Mutating a nanobody against an Lrp/AsnC family regulator

The surface covered by this nanobody (VHH) is made of β-strands, a neighbouring helix and the loops beside them, and it presents a mixture of aromatic, aliphatic and charged side chains. It belongs to an Lrp/AsnC family transcriptional regulator from Pararhodobacter zhoushanensis, and the sequence used may be a single domain of that protein. Every structure and binding effect described here, however plausible, is a computed prediction and not a measurement.

Target sequence: MQCVFVQFRCIPGKTYEVASAIYDREIVSELFSTSGDWDLMAKVYIPEGEDVGHYLSEQLFDVPGISRTLTTMTYKAF

Starting nanobody sequence: QVQLVESGGGSVQAGGSLRLSCAASGTISGFHILGWFRQAPGKEREGVAALNSWSGKTYYADSVKGRFTVSLDNAKNTVYLQMNSLKPEDTALYYCAADRENFNDPLDPEEYDYWGQGTQVTVSA

Predicted complex (target, then binder):
Amino acid sequence: MQCVFVQFRCIPGKTYEVASAIYDREIVSELFSTSGDWDLMAKVYIPEGEDVGHYLSEQLFDVPGISRTLTTMTYKAF
Amino acid sequence: QVQLVESGGGSVQAGGSLRLSCAASGTISGFHILGWFRQAPGKEREGVAALNSWSGKTYYADSVKGRFTVSLDNAKNTVYLQMNSLKPEDTALYYCAADRENFNDPLDPEEYDYWGQGTQVTVSA
Repeated sequence: MQCVFVQFRCIPGKTYEVASAIYDREIVSELFSTSGDWDLMAKVYIPEGEDVGHYLSEQLFDVPGISRTLTTMTYKAF
Repeated sequence: QVQLVESGGGSVQAGGSLRLSCAASGTISGFHILGWFRQAPGKEREGVAALNSWSGKTYYADSVKGRFTVSLDNAKNTVYLQMNSLKPEDTALYYCAADRENFNDPLDPEEYDYWGQGTQVTVSA
């Protein structure tokens, strides 16, 4: 399994609703509200054999209230 | 540093076709969103077509839908705009744009961080 991090910017006033919807998809291992330019950060494990972009697009990016995302790939855990 | 370089512009008669190319270079591999924009003299830059490289979804301005096709060659890191049935109102400087982030309105020029310098398309009556 590959680990990726997804940061979300939400439409103003929608962050709680977005967080609830993301959590209910049952694909994130951890989900946090964050300060700065992004509203939420998720830790996601990608199943073996899945394409990261297609998996996230099908499972996560269609949640209403998301305005912008950034996905960061990881290589090594320390 | 990402650099975007457009090519394929030129002059064509109404009803004709052109294919624009945008080659990416630099340190960024894999764009999430890729777009084509145009600006006619005295007008604001407007979105023409865009592609989400992760989902494969495409987006078109109403004025070009059915005539223009955006596509991506991942191996060459090149995005194309096939323009068919060209009209004089398609005359503009055409820009390629790209971004590593995903966003809701791929035809909004304000969303993009990376821009090419443009290629001129002129369609004569």

Residues are numbered sequentially along each chain, not by an antibody scheme. In the starting model, the nanobody's His32 in CDR1 rests against target Phe61, and its Trp54 in CDR2 lies over target Gly53, Phe61, Thr71 and Met73. CDR3 runs along the target from Ile66 to Leu70, with contacts from Asp99, Glu101, Asn102, Phe103, Asn104 and Glu111. Each trial mutates the best design so far, called the reference, and is compared with it.

1. Asp99→Arg and Glu101→Gln, both in CDR3, are together predicted to impair binding severely. In the reference, both acids form salt bridges with target Arg68, and Glu101 also lies against Trp38 and Leu70. The variant cannot be placed on the target with confidence, so its contacts are unknown. Removing two negative charges and adding a positive one beside an arginine is a likely cause, although the two mutations cannot be judged separately.

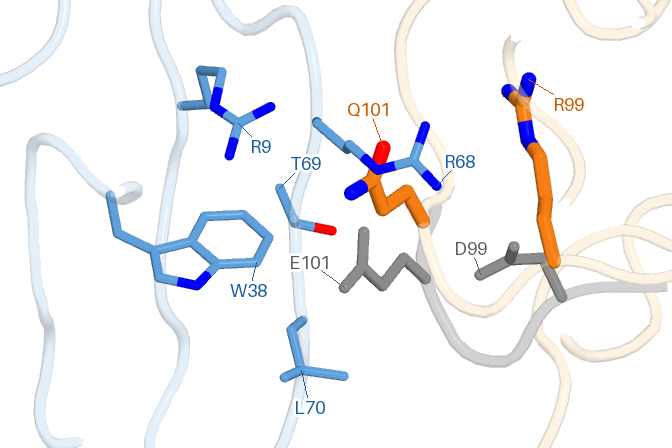
Asp99→Arg and Glu101→Gln overlaid on the reference pose near target Trp38, Arg68 and Leu70, with old side chains gray, new ones orange and target residues blue. Each close-up shows one of several predicted models, with close polar atoms joined by dashes; a bond that most other predictions lack is treated as absent in the text.

2. Glu101→Arg on its own is strongly disfavored by the calculation. No reliable arrangement of the complex emerges. Arginine is long enough to lie against target Trp38 and Leu70, as glutamate does, but it would replace the salt bridge to Arg68 with a meeting of like charges. This suggests that the charge at position 101 matters.

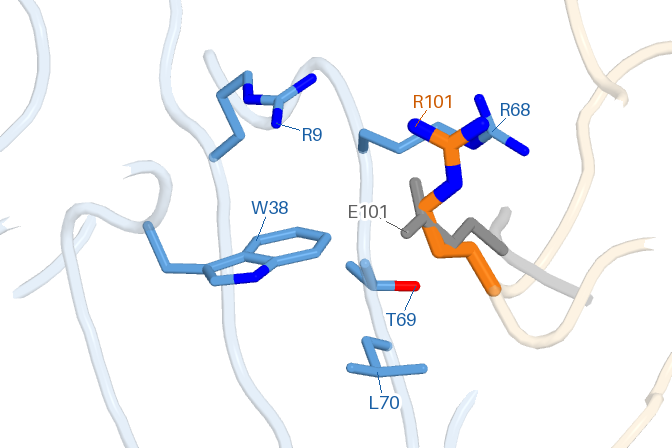
Glu101→Arg beside target Trp38, Arg68 and Leu70.

3. With Asn102→His and Asn104→Ile in CDR3, the modelled interface deteriorates sharply. In the reference, Asn102 makes a main-chain hydrogen bond with target Thr69, while Asn104 bonds to the backbones of Ile66 and Ser67 and rests against the latter. The variant's position is uncertain. Either residue could in principle keep its main-chain bond, so the old contacts do not reveal which mutation is responsible.

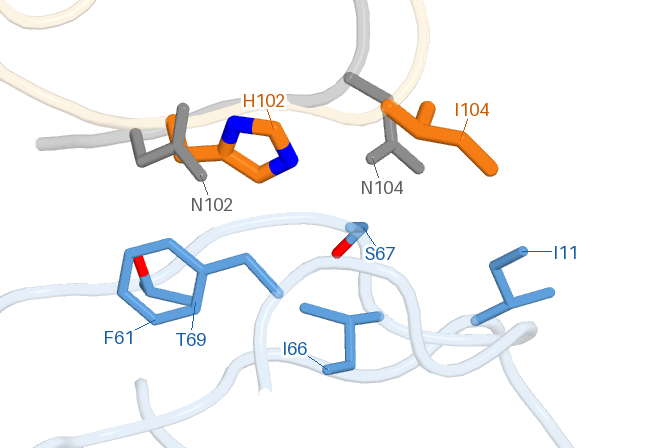
Asn102→His and Asn104→Ile near target Phe61, Ile66, Ser67 and Thr69.

4. Phe103→Gln combined with Glu111→Trp is computed to be highly unfavorable. Both CDR3 residues engage target Arg68 in the reference: Phe103 lies against it, and Glu111 supplies a salt bridge and a hydrogen bond from its main chain. The variant has no dependable model. An arginine is well served by an aromatic ring and a carboxylate, and losing both at once may be too costly.

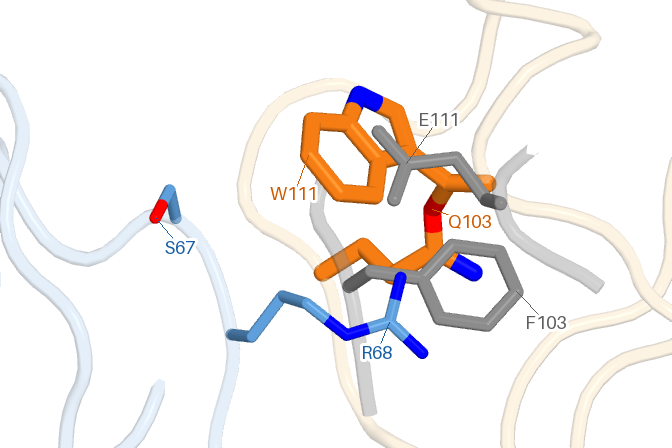
Phe103→Gln and Glu111→Trp next to target Ser67 and Arg68.

5. The single mutation Asn102→Asp is predicted to be very harmful. The main-chain bond from Asn102 to target Thr69 needs no particular side chain, and aspartate is almost the same shape as asparagine, yet the calculation no longer settles on a binding mode. Charge is the probable difference. A carboxylate close to target Phe61 would have to shed water without gaining a positive partner.

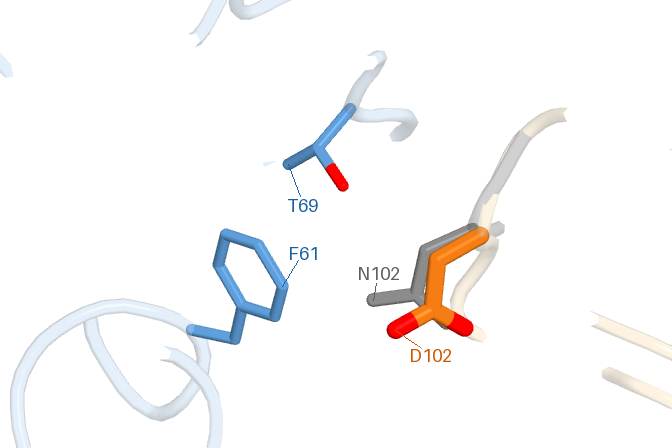
Asn102→Asp beside target Phe61 and Thr69.

6. The calculation strongly disfavors Ser55→Gly in CDR2 paired with Glu101→Tyr in CDR3. Ser55 only grazes target His54 and Ser57, whereas Glu101 has a salt bridge and several nonpolar contacts to lose. Tyrosine offers a ring to target Trp38 and Leu70 but no charge to Arg68, making it the likelier culprit. The variant cannot be positioned reliably, however, and added flexibility from glycine may contribute.

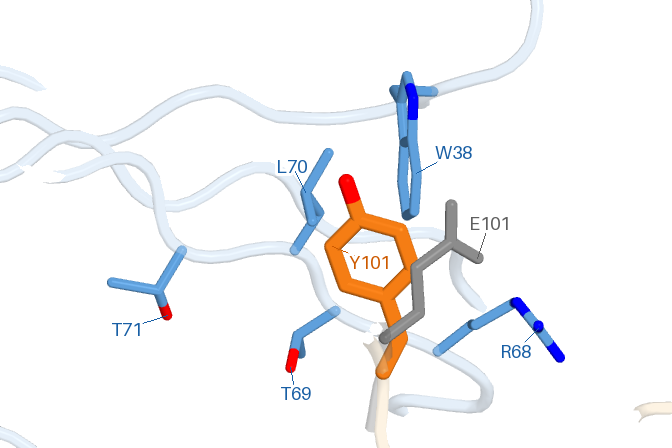
Glu101→Tyr overlaid on the reference pose among target Trp38, Arg68 and Leu70.

7. Asn52→Asp and Trp54→Tyr, both in CDR2, are predicted to improve binding. Residue 52 has no persistent contact with the target before or after. Tyr54 keeps the tryptophan's contacts with target Gly53, Phe61 and Thr71 and gives up the one with Met73. A smaller ring may sit more comfortably between helix and strand, or Asp52 may influence the loop indirectly; the contacts alone do not explain the gain. Both mutations are carried into the new reference.

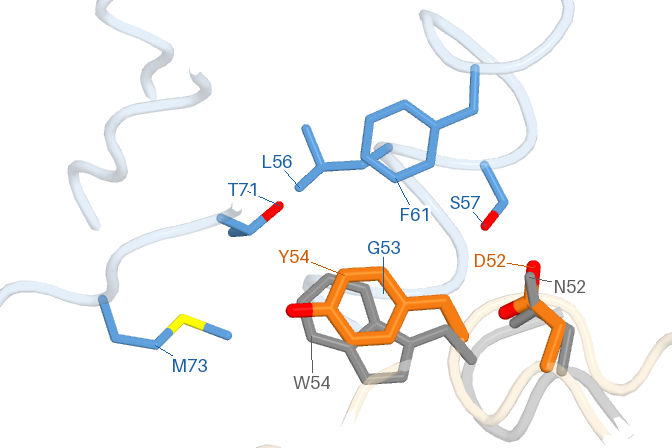
Asn52→Asp and Trp54→Tyr, shown with target Gly53, Phe61, Thr71 and Met73.

8. Tyr54→Leu in CDR2 with Arg100→Thr in CDR3 is predicted to impair binding greatly. Arg100 merely brushes target Leu70, while Tyr54 covers Gly53, Phe61 and Thr71. No trustworthy complex is obtained for the variant. Leucine is hydrophobic but lacks the flat face that suits a glycine and a neighbouring ring, which could explain the result, though Arg100 might also support its own loop.

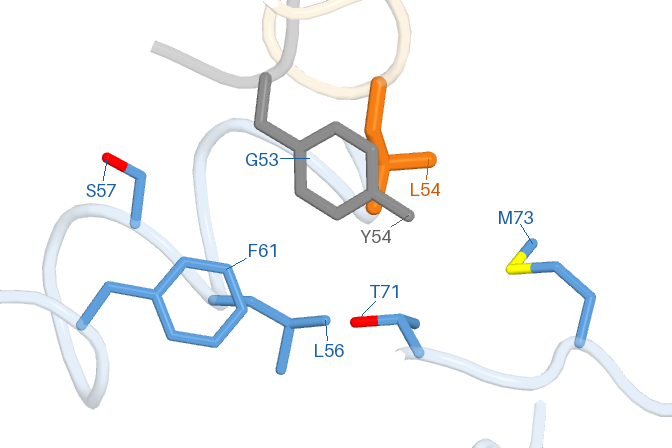
Tyr54→Leu facing target Gly53, Phe61 and Thr71.

9. Asn104→Pro in CDR3 is favored by the calculation. The asparagine's hydrogen bonds to target Ile66 and Ser67 disappear, and the proline rests against Arg68 instead. Glu101 also stops packing against Arg68 and Glu111 loses its main-chain bond to it, although both keep their salt bridges. Since contacts are mostly lost, the benefit may come from proline restricting the backbone and holding the loop in a suitable shape. This variant becomes the reference.

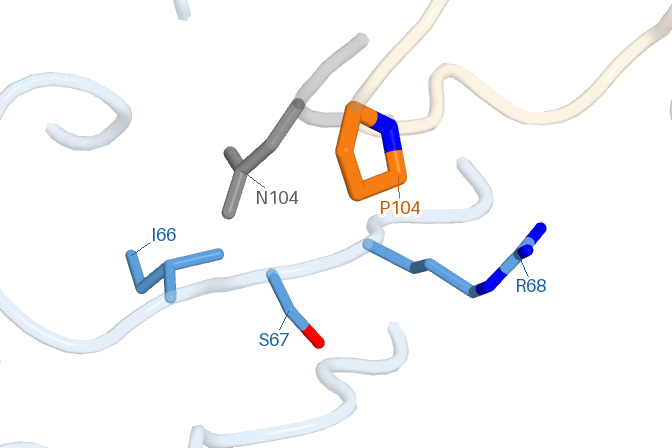
Asn104→Pro alongside target Ile66, Ser67 and Arg68.

10. When Glu101→Leu and Glu111→Tyr are made together, the modelled interface deteriorates badly. Each glutamate forms a salt bridge with target Arg68 in the reference, and without them the nanobody's placement is unresolved. Leucine might suit target Trp38 and Leu70, and tyrosine can stack on an arginine, but apparently these possibilities do not make up for two carboxylates.

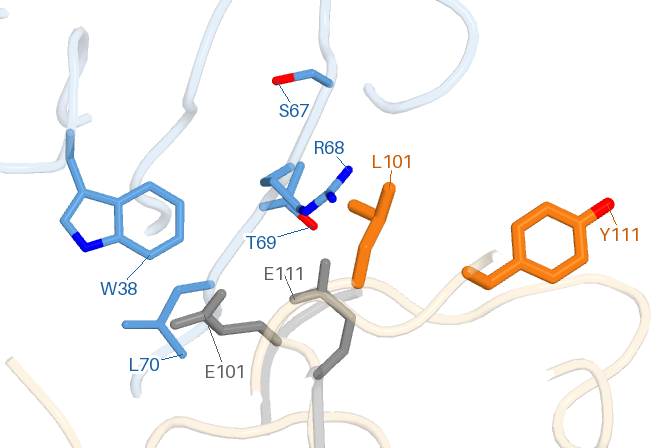
Glu101→Leu and Glu111→Tyr around target Trp38, Arg68 and Leu70.

11. Pro104→Asp with Glu111→Ala is computed to be unfavorable by a wide margin. Asp104 lies against target Ser67 in place of the proline's contact with Arg68, and Ala111 hardly reaches the arginine that glutamate held in a salt bridge. The net charge is unchanged, but the new acid does not take over that bridge. The position of a charge therefore seems to count, though losing the proline's rigidity may also play a part.

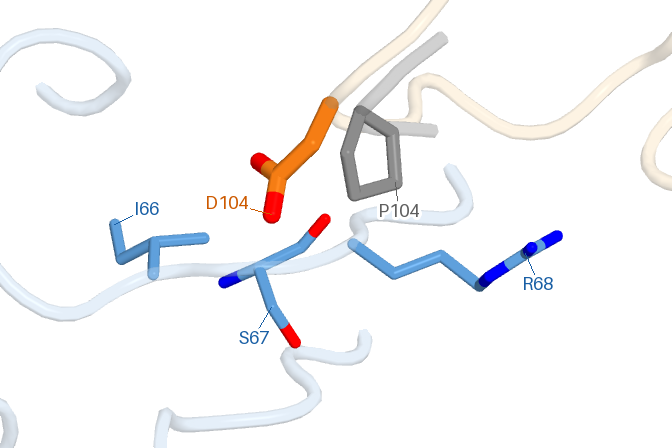
Pro104→Asp near target Ile66, Ser67 and Arg68.

12. Ser55→His and Glu101→Val are jointly predicted to be very harmful. Ser55 has only a marginal contact with target Ser57, and the variant yields no credible pose in which to inspect the histidine. Valine is short, branched and neutral, so it cannot reproduce the salt bridge from Glu101 to target Arg68. That loss is a plausible cause, shared with the earlier replacements at 101.

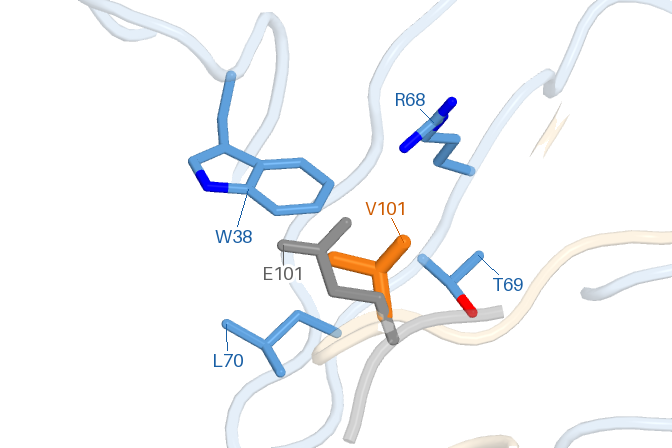
Glu101→Val near target Trp38, Arg68 and Leu70.

13. Asn102→Glu together with Phe103→Asp is heavily disfavored by the calculation. The reference uses these positions for the main-chain bond to target Thr69 and the ring against Arg68; where the variant would sit is unclear. Extra acids might seem appropriate near an arginine, but one occupies the position where aspartate fared poorly in trial 5, and the other removes an aromatic contact. They may also repel the loop's existing carboxylates.

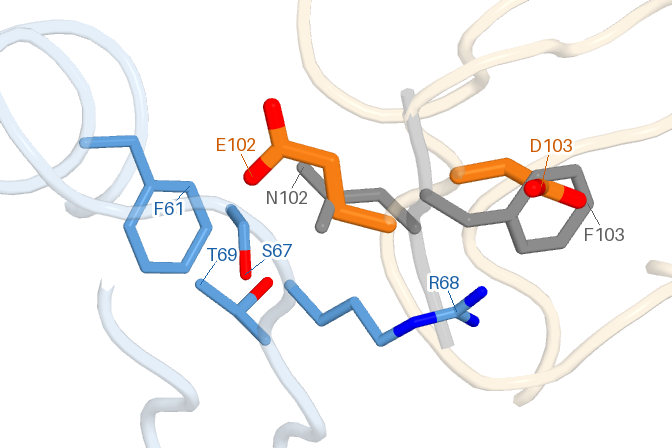
Asn102→Glu and Phe103→Asp overlaid on the reference pose by target Phe61, Arg68 and Thr69.

14. With Asp99→Ser and Asn102→Tyr, the modelled interface improves. Asp99 has by now lost its steady contact with the target, whereas Ser99 hydrogen-bonds to Arg68. Tyr102 retains the main-chain bond to target Thr69 and lays its ring against Phe61 and Thr69. Elsewhere, Tyr54 gains a main-chain bond with target His54, Glu101 again lies against Arg68, and Pro104 shifts from Arg68 to Ser67. Covering nonpolar surface while preserving the backbone pairing is a reasonable explanation, but the serine may share the credit. The reference now carries both mutations.

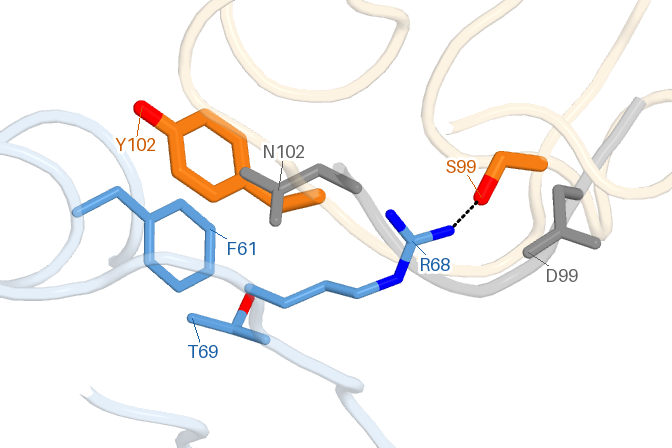
Asp99→Ser and Asn102→Tyr with target Phe61, Arg68 and Thr69.

15. Tyr54→Phe and Tyr102→His are predicted to impair binding substantially. Phe54 still covers target Gly53, Phe61 and Thr71, but keeps only one of the two hydrogen bonds that the main chain of Tyr54 makes to target His54. His102 preserves the backbone bond to Thr69 and loses the ring contacts with Phe61 and Thr69. The hydrogen bonds from Ser99 and the Glu111 main chain to Arg68 also vanish, as does the contact of Pro104 with Ser67. The smaller, more polar ring at 102 is a likely cause, although the missing hydroxyl at 54 cannot be excluded.

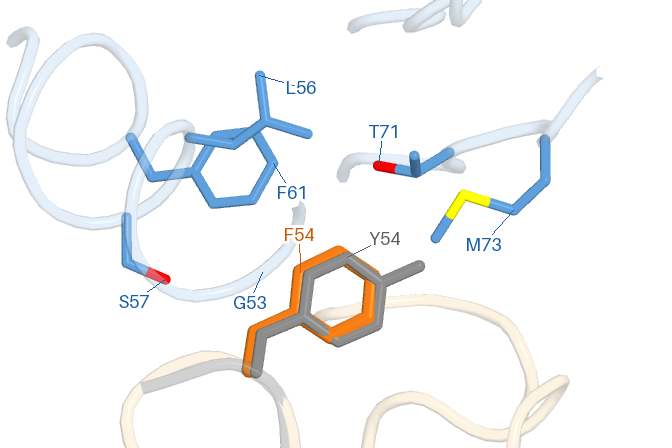
Tyr54→Phe against target Gly53, Phe61 and Thr71.

16. Tyr102→Asp alone is computed to be strongly unfavorable. Aspartate keeps the main-chain bond and contact with target Thr69, and adds hydrogen bonds to that residue's backbone and side chain, but no longer touches Phe61. Tyr54 loses a main-chain bond to target His54, and Ser99 and Phe103 both let go of Arg68. The new hydrogen bonds appear to be poor compensation for replacing an aromatic contact with a charge, in agreement with trial 5.

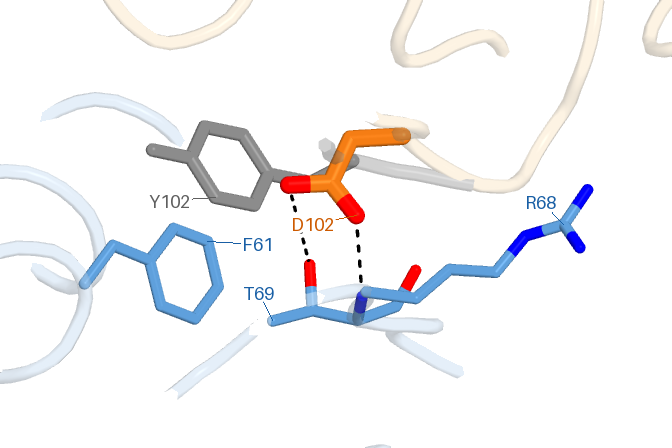
Tyr102→Asp beside target Phe61, Arg68 and Thr69.

17. The pair Tyr54→His and Phe103→Gln is predicted to be severely harmful. In the reference, Tyr54 covers target Gly53, Phe61 and Thr71 and bonds to target His54, while Phe103 lies against Arg68. The variant gives no convincing complex. Each mutation exchanges a large aromatic side chain for a smaller, more polar one, which may weaken the CDR2 and CDR3 contacts at the same time.

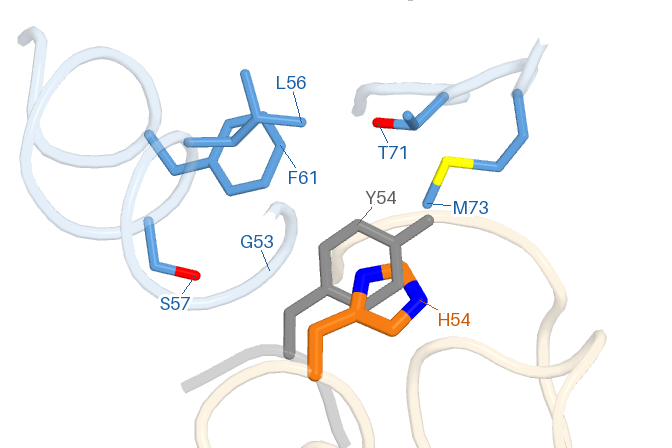
Tyr54→His overlaid on the reference pose near target Gly53, Phe61 and Thr71.

The best design overall is the one from trial 14, which carries Asn52→Asp, Trp54→Tyr, Asp99→Ser, Asn102→Tyr and Asn104→Pro. It is predicted to bind far better than the starting nanobody, and its interface is modelled with moderate confidence.

Final nanobody sequence: QVQLVESGGGSVQAGGSLRLSCAASGTISGFHILGWFRQAPGKEREGVAALDSYSGKTYYADSVKGRFTVSLDNAKNTVYLQMNSLKPEDTALYYCAASREYFPDPLDPEEYDYWGQGTQVTVSA

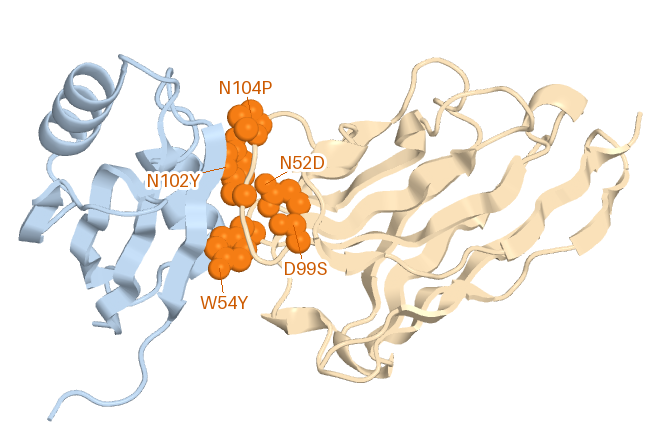
The final complex, with the target pale blue, the nanobody pale orange and the side chains that differ from the start as orange spheres.

The predictions favor a binder that satisfies two neighbouring features of this target. The first is Arg68, which receives salt bridges from nanobody Glu101 and Glu111, a hydrogen bond from Ser99 and an aromatic contact from Phe103. Every variant lacking one of those glutamates or the phenylalanine is disfavored, although only position 101 is tested alone. The second is the patch around target Phe61, covered by nanobody His32, Tyr54 and Tyr102. Tyrosine is the favored residue at 54 and 102, in each case introduced with a second mutation, and both positions also pair their main chains with the target. Proline is preferred at 104, probably for the shape it gives the loop.

The calculations argue against a positive or neutral replacement for Glu101, an acid at 102, and smaller or more polar substitutes for the aromatic residues at 54, 102 and 103 in the final design. On this surface, well-placed carboxylates, flat rings and a restrained CDR3 appear to be worth more than additional hydrogen bonds alone.